# A minibinder on an AraC family regulator from Methanobrevibacter

The surface covered by the binder was built largely from β-strands and their adjoining loops, with hydrophobic side chains set among charged and polar ones. It belonged to an AraC family transcriptional regulator from Methanobrevibacter, possibly a single domain of the protein. Every structure and binding outcome described here came from prediction rather than measurement.

Target sequence: MVEEKTIKEENIAVISNKGSLETAKILFARLSGWIESNELETTGDPFMIFYKLPENVGPEEVVYDVGYPVSDKIKGSDLVNTATMIEHTVLSETHEGNRDTIQDTYKKLAQYSIDNHYDIIGSPKEIYHKGFLENTDDKIIEVQFPVIKMD

Starting binder, a helical miniprotein of 65 residues: MDKLKDIERFIRRNRKRMREFFEEVREARGLGKEEILSIVEKYAKDAEEREKLVNILKMLGYFLN

The two are predicted to dock like this:
């Protein structure tokens, strides 16, 4: 069931990449190491932001962030970028099952935005609540589209 | 907060320009903060709009570092 949410301000740490999604596992590990080394805590589940989806480009041309919400904002590094995302509105739908069918969830969100007069103003975010890096069929992935409701 | 509502109103009033802005920022992802800020300067008509565009980018996580 698609839900409109107001996402509160939160600190994030990310690593950005252009390339294969196979690299994402390594980047999350490096990000986790950086977070621990700086005595930060994660405050939520890992996420990705897709600027160019694998469905829309070649498998070595995906553009994405891997990220965690974190307990504080500190300066990043050459590899790790940090930010405070301010309050904003999203459309959200939870995808249950294997990620292979996630485009059904994307389609549902896109159709809902059309039917309810939203403009999509940013890139989709996938939040991995369960089954994150595992090859399993019982994943729980929240997909969020940043939106503005149009009059 | 009035800030979010003001941002939403700005985007609605400037729908075409904002769609072009978001597409250009998305294409610049991975080029760094300076390139993204130059895109802000390109699309902002004045200092007030520059602040609004920066806040929109912060809202969407584009300003990292």
């Amino acid at each position: 069931m698609v839900e409109e949410k107001t996402i509160k301000e939160e600190n994030i740490a990310v690593i950005s990449n252009k390339g294969s999604l196979e690299t994402a596992k390594i980047l999350f590990a490096r990000l986790s190491g950086w977070i621990e080394s700086n005595e930060l805590e994660t405050t939520g589940d890992p996420f990705m932001i897709f600027y160019k989806l694998p469905e829309n480009v070649g498998p070595e041309e995906v553009v994405y962030d891997v990220g965690y919400p974190v307990s504080d904002k500190i300066k990043g590094s050459d590899l790790v970028n940090t930010a405070t995302m301010i309050e904003h509105t999203v459309l959200s739908e939870t995808h249950e099952g294997n990620r292979d069918t996630i485009q059904d969830t994307y389609k549902k969100l896109a159709q809902y935005s059309i039917d309810n007069h939203y403009d999509i103003i940013g890139s989709p975010k996938e939040i991995y609540h369960k089954g994150f890096l595992e090859n399993t069929d019982d994943k729980i992935i929240e997909v969020q589209f940043p939106v503005i409701k149009m009059d | 907060m009035d800030k979010l509502k003001d941002i939403e109103r700005f985007i609605r009033r400037n729908r075409k320009r904002m769609r072009e802005f978001f597409e250009e920022v998305r294409e610049a992802r991975g080029l760094g903060k300076e390139e993204i800020l130059s895109i802000v300067e390109k699309y902002a008509k004045d200092a007030e709009e520059r602040e609004k565009l920066v806040n929109i980018l912060k809202m969407l996580g584009y300003f990292l570092n």

Each step mutated the parent, meaning the best design up to that point. Mutations always refer to the binder, and they were carried forward only when a variant became the new parent.

## 1. R29L/L64E

Binder R29, in helix 2, lay against target Y51 and V63 and formed a salt bridge with target D65. L64, in the C-terminal loop, touched target N81.

The binder with R29L/L64E was predicted to bind far less avidly than the parent, and no reliable complex emerged. Leucine could not replace arginine's polar interaction, and glutamate put a charge where a nonpolar group had been. Either could have been responsible.

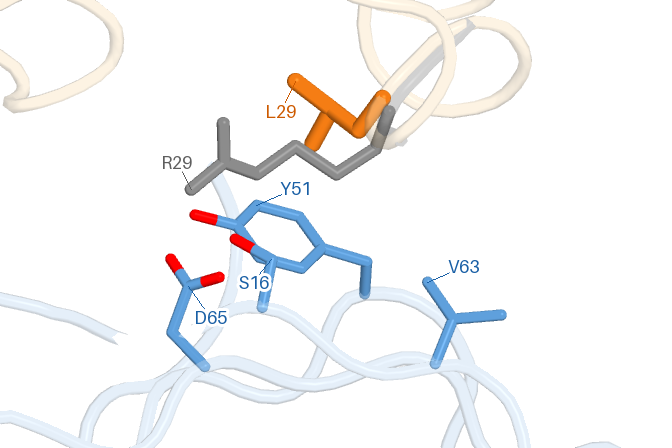
R29L overlaid on the parent's pose, with the old side chain gray, the new one orange, and target S16, Y51, V63 and D65 blue. In every panel, a dashed line is a polar contact in that particular model; the text follows the consensus of the predictions, so the two can differ.

## 2. I11R/R15E

I11, in helix 1, rested on target I148. R15, in helix 2, paired with target D119 and lay against M150.

As a variant of the parent, I11R/R15E was a much weaker binder in the prediction, with no dependable placement on the target. A charge beside a hydrophobic residue and an acid facing an acid were both plausible causes, but they were not tested separately.

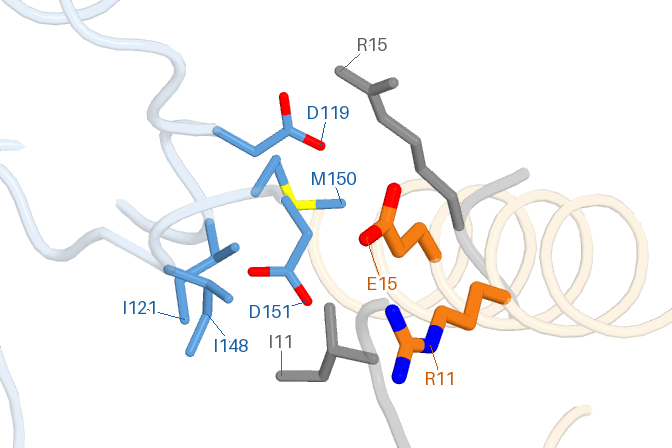
I11R/R15E overlaid on the parent's pose, near target D119, I121, I148 and M150.

## 3. N65D

The binder's last residue, N65, made a backbone-to-backbone hydrogen bond with target T82.

The N65D form was expected to grip the target about as tightly as the parent, which was retained. The aspartate formed a salt bridge with target K73, while the T82 bond and a hydrogen bond from binder Y62 to target S123 disappeared. The gain and the losses may have roughly cancelled.

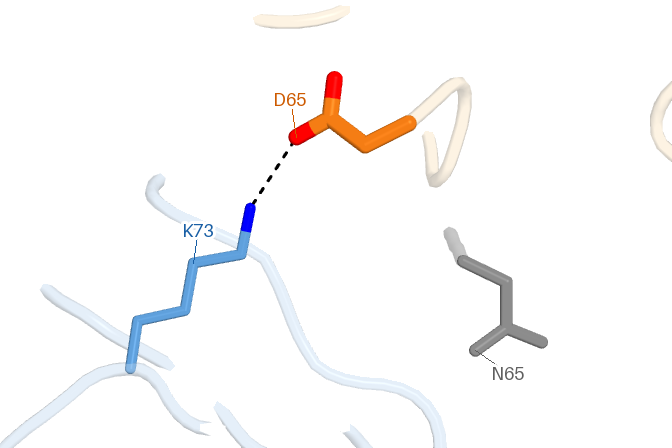
N65D near target K73, with the parent overlaid on the new pose.

## 4. G30I/L64H

G30, in helix 2, had no consistent contact with the target, and L64 touched target N81.

The binder with G30I/L64H was predicted to bind more avidly and became the parent. I30 reached target S16, N17 and K18, and H64 stayed against N81. Binder K58 gained contact with target I86, while R29 left target V63 and Y62 lost its bond to S123. Isoleucine offered packing surface that glycine lacked, and histidine may have suited a polar neighborhood, but this step could not divide the credit.

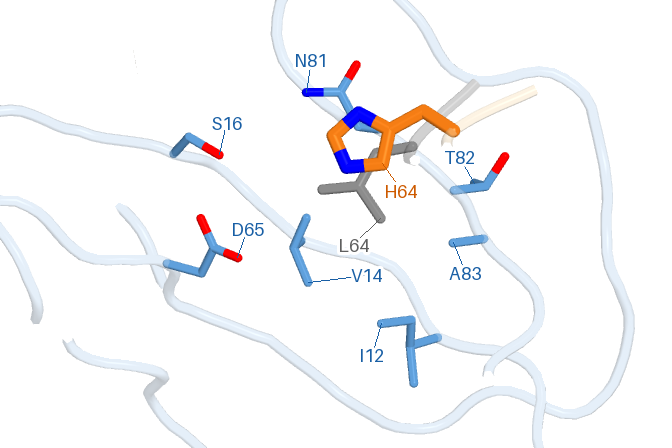
L64H among target V14, S16, D65, N81, T82 and A83.

## 5. N65D

In the new parent, N65 still shared a backbone hydrogen bond with target T82.

As a variant of this parent, N65D was computed to be a weaker binder. The salt bridge to target K73 again replaced the T82 bond. Binder Y62 recovered its bond to target S123, but K58 lost its packing on I86. The same exchange had been neutral in step 3, so its value apparently depended on the surrounding residues.

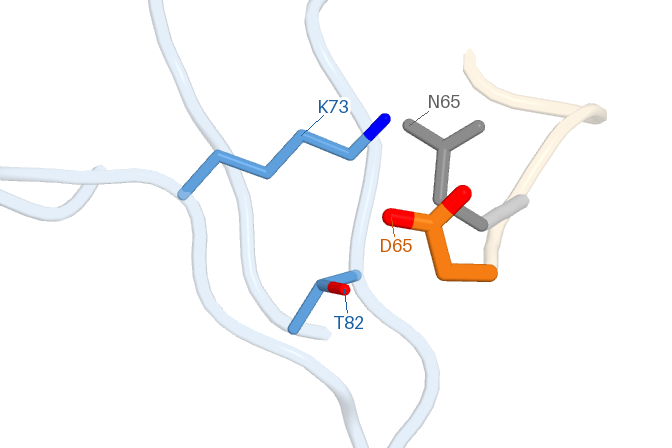
N65D beside target K73 and T82.

## 6. I11Y

I11 sat against two target isoleucines, I121 and I148.

The I11Y form gripped the modelled target about as tightly as the parent and was not kept. Tyrosine preserved both contacts, reached target M150 and hydrogen-bonded to D119. Elsewhere, binder I30 met target V63, but R26 left target Y51 and E27 lost its salt bridge with K52. The site seemed to have room for a ring without rewarding it overall.

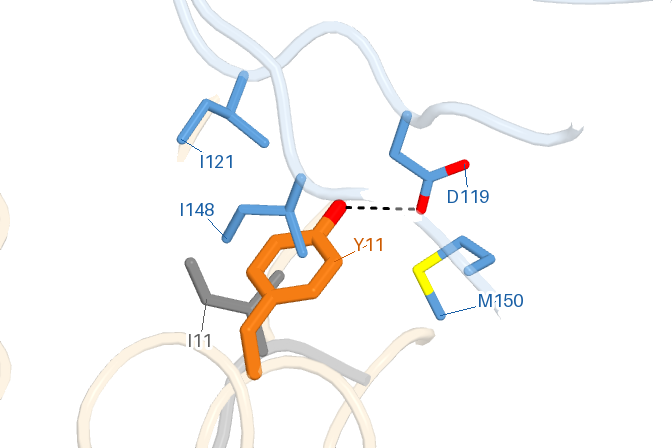
I11Y with target D119, I121, I148 and M150.

## 7. M59L

M59, in helix 4, lay across target I86 and H88.

The binder with M59L was predicted to bind far less avidly. Leucine reached only I86. Binder K58 lost both its packing and its backbone hydrogen bond with I86, and E8 lost its bond to target T89. Methionine's long, unbranched chain probably fitted this spot in a way that the shorter, branched leucine could not, despite their similar hydrophobicity.

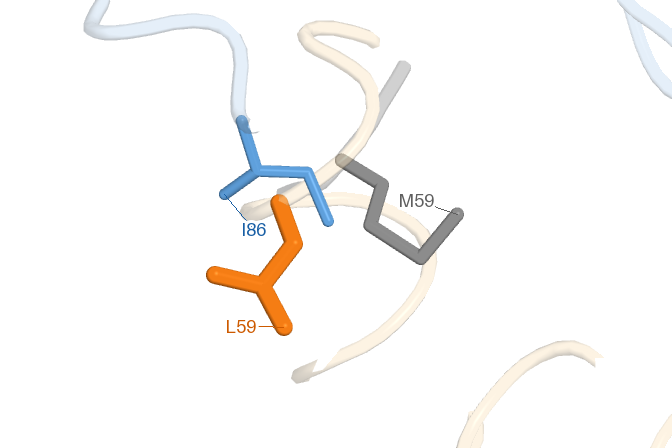
M59L near target I86, with the parent overlaid on the new pose.

## 8. L4Q/K58E

L4, in helix 1, touched target E87 and H88. K58, in helix 4, held target I86 through packing and a backbone hydrogen bond.

As a variant of the parent, L4Q/K58E was expected to be a weaker binder. Q4 kept the leucine's neighbors, but E58 made no lasting contact. Binder E8 lost its bond to target T89, while N65 gained one to N81. The loss could have come from greater polarity at position 4, the charge reversal at 58, or both.

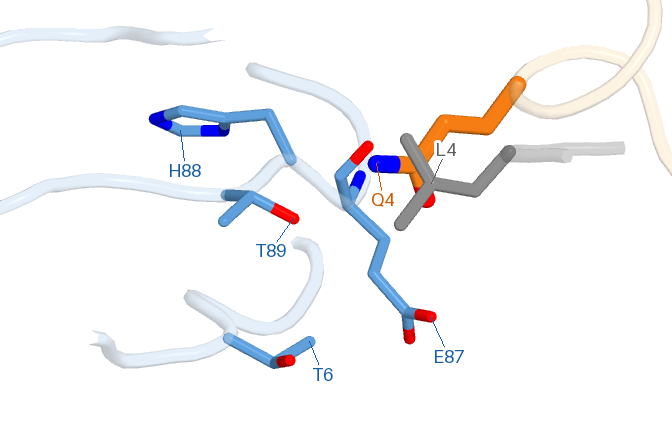
L4Q beside target T6, E87, H88 and T89.

## 9. E8M/L60F

E8, in helix 1, hydrogen-bonded to target T89 and touched I148. L60, in helix 4, nestled against target I121, G122 and P146.

The E8M/L60F form was predicted to grip far less tightly, and its position on the target was uncertain. Methionine could not reproduce the glutamate's hydrogen bond, and phenylalanine may have overfilled the leucine's site. Neither effect was isolated.

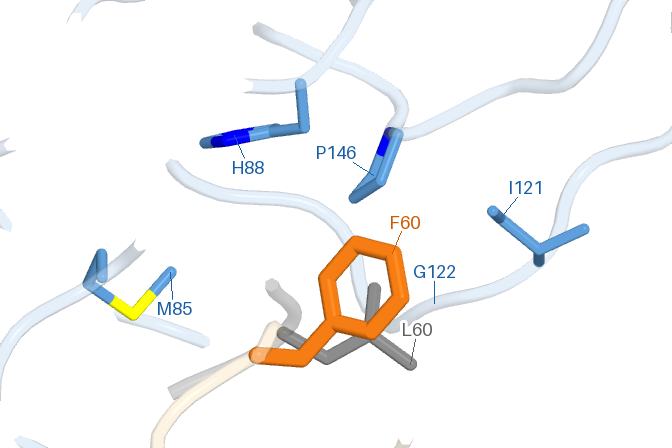
L60F among target M85, H88, I121, G122 and P146.

## 10. L4F/R15K

L4 rested on target E87 and H88, while R15 paired with target D119 and touched M150.

The binder with L4F/R15K was computed to bind less avidly. F4 shifted to target H88 and T89, and binder E8 lost its T89 bond. K15 kept M150 but lost the salt bridge. New contacts from binder M1 to target E87 and from M59 to I121 did not compensate. Lysine may have lacked the reach for D119, or the ring may have crowded T89.

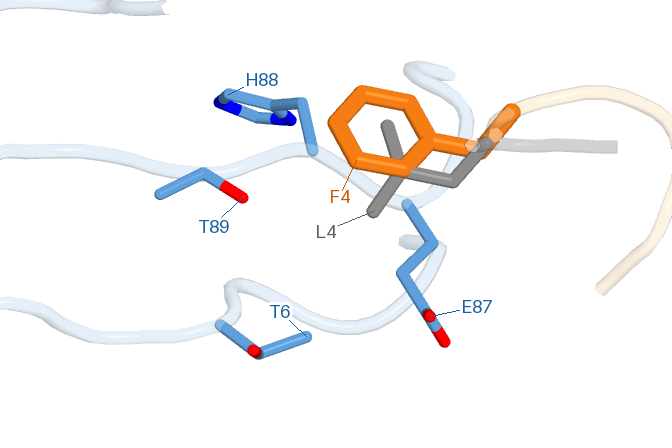
L4F beside target T6, E87, H88 and T89.

## 11. R29Y

R29 now hydrogen-bonded to target S16 and Y51, lay against Y51 and formed a salt bridge with target D65.

As a variant of the parent, R29Y was a far stronger binder in the prediction, and it became the new parent. Tyrosine hydrogen-bonded to target S16 and D65 and packed against Y51 and D65. Its neighbor I30 settled onto target Y51, K52 and V63, although the binder's I11, R26 and E27 each gave up a contact. A rigid ring tipped with a hydroxyl probably supplied both packing and polar bonding, a combination unavailable to the leucine of step 1.

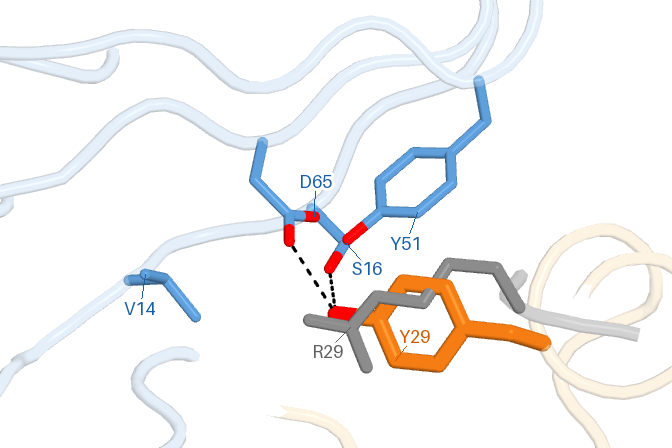
R29Y with target V14, S16, Y51 and D65.

## 12. L4K

L4 still lay against target E87 and H88.

The L4K form was expected to grip the target far less tightly. Lysine kept both contacts and added a hydrogen bond to target T89, but formed no salt bridge with E87. Despite some added packing elsewhere, binder K58 lost its backbone bond to target I86, and I30 left Y51 and K52. The local contacts did not explain so large a loss, though partly burying a charge may have been costly.

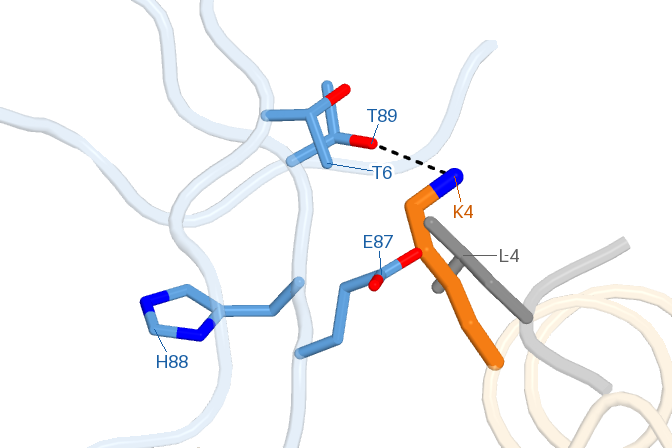
L4K beside target T6, E87, H88 and T89.

## 13. I7L/N65D

I7, in helix 1, had no regular partner. N65 now packed against and hydrogen-bonded to target K73 and T82.

The binder with I7L/N65D was predicted to bind about as avidly as the parent, which stayed in place. L7 only grazed target I86. The new aspartate paired with target K73, kept hydrogen bonds to T82 and touched A83, while contacts along helix 2 were reshuffled. The salt bridge again brought no evident advantage, perhaps because it was exposed to water.

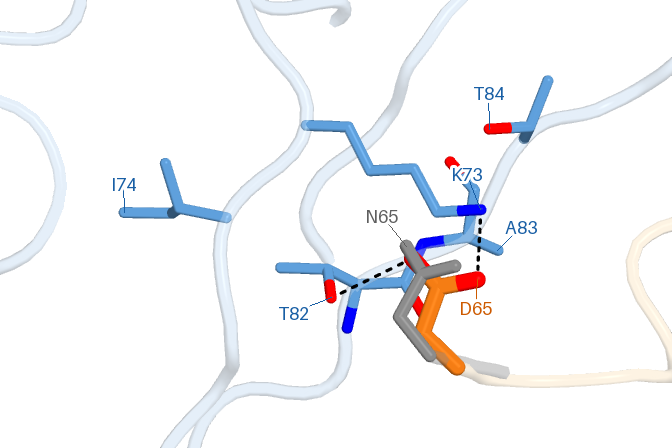
N65D with target K73, I74, T82, A83 and T84.

## 14. R12E

R12, in helix 1, hydrogen-bonded to the backbone of target K149 and lay against M150.

As a variant of the parent, R12E was computed to be a far weaker binder, and no trustworthy complex was obtained. Glutamate could not donate the arginine's hydrogen bond, and its charge may have been repelled by the target's acidic C-terminal residue, D151.

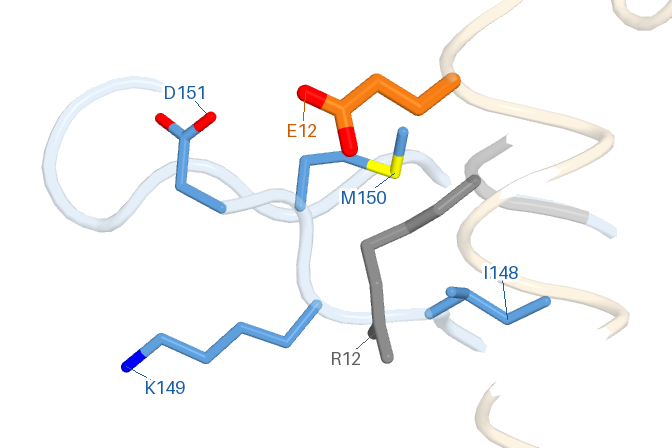
R12E near target I148, K149, M150 and D151.

## 15. H64L

H64 touched target N81, as leucine had at this position in the starting design.

The H64L form was predicted to grip far less tightly. The restored leucine found no stable contact. Binder N55 left target I86, and I30 moved from target Y51 and K52 to K18, while R26 and E27 regained earlier contacts. This reversal showed that histidine mattered in this parent, possibly by helping to seat the C-terminal loop on a polar surface.

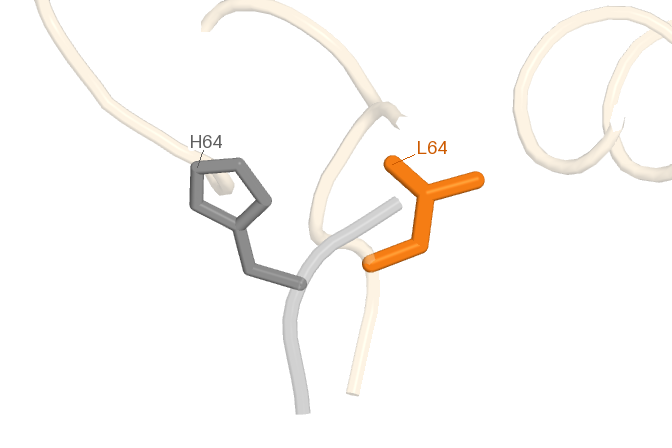
H64L, with the parent overlaid on the new pose and no target residue close enough to be drawn.

## 16. L4K/L31Y

L4 touched target E87 and H88, whereas L31, in helix 2, had no persistent contact.

The binder with L4K/L31Y was expected to bind far less avidly. K4 spread across target T6, E87, H88 and T89, and Y31 merely brushed target K18 and K52. Binder N65 swung from target K73 and T82 toward G76 and N81, and Y29 lost its packing on target D65. L4K alone had been similarly damaging, so the tyrosine offered no evident rescue.

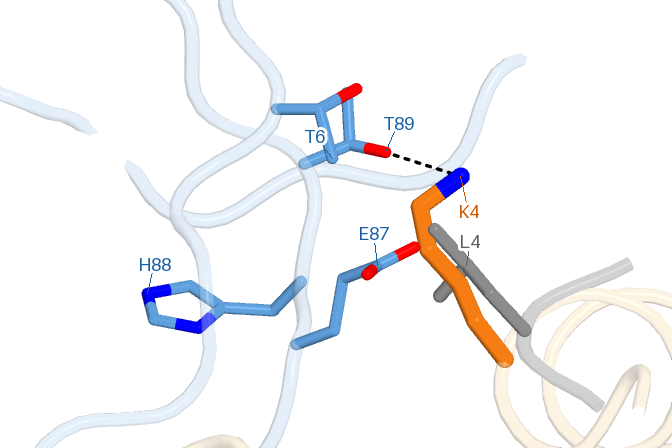
L4K against target T6, E87, H88 and T89.

## What the target wanted

The best design came from step 11 and carried R29Y/G30I/L64H. It was predicted to bind far more strongly than the starting design, with a confidently modelled interface.

Its sequence: MDKLKDIERFIRRNRKRMREFFEEVREAYILGKEEILSIVEKYAKDAEEREKLVNILKMLGYFHN

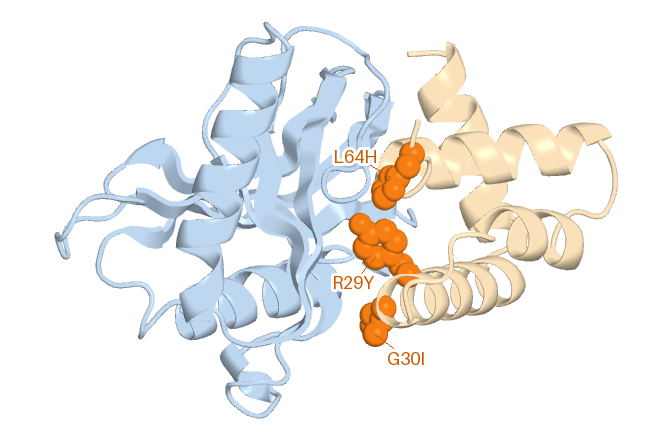
The whole complex, with the target pale blue, the binder pale orange, and the side chains of R29Y/G30I/L64H as orange spheres.

Around target S16, Y51, V63 and D65, the predictions favored an aromatic hydrogen-bond donor at binder position 29. They also favored histidine over leucine at 64, beside target N81. Isoleucine at 30 packed well, but was never tested alone.

Along target I86 to T89, they favored flexible methionine at binder position 59 and leucine at 4. Near target D119, K149 and M150, they favored arginine at 12 and, on the evidence of paired mutations, at 15. Position 11 accepted isoleucine or tyrosine against target I121 and I148. E8, K58 and L60 appeared worth keeping, although each was changed only alongside another residue.

The predictions argued against an acid at binder position 12, lysine at 4 and leucine at 59, and they gave no reward for a salt bridge from position 65. Added contacts often brought no improvement, and the favored side chains appeared to be those that matched the target in both shape and polarity.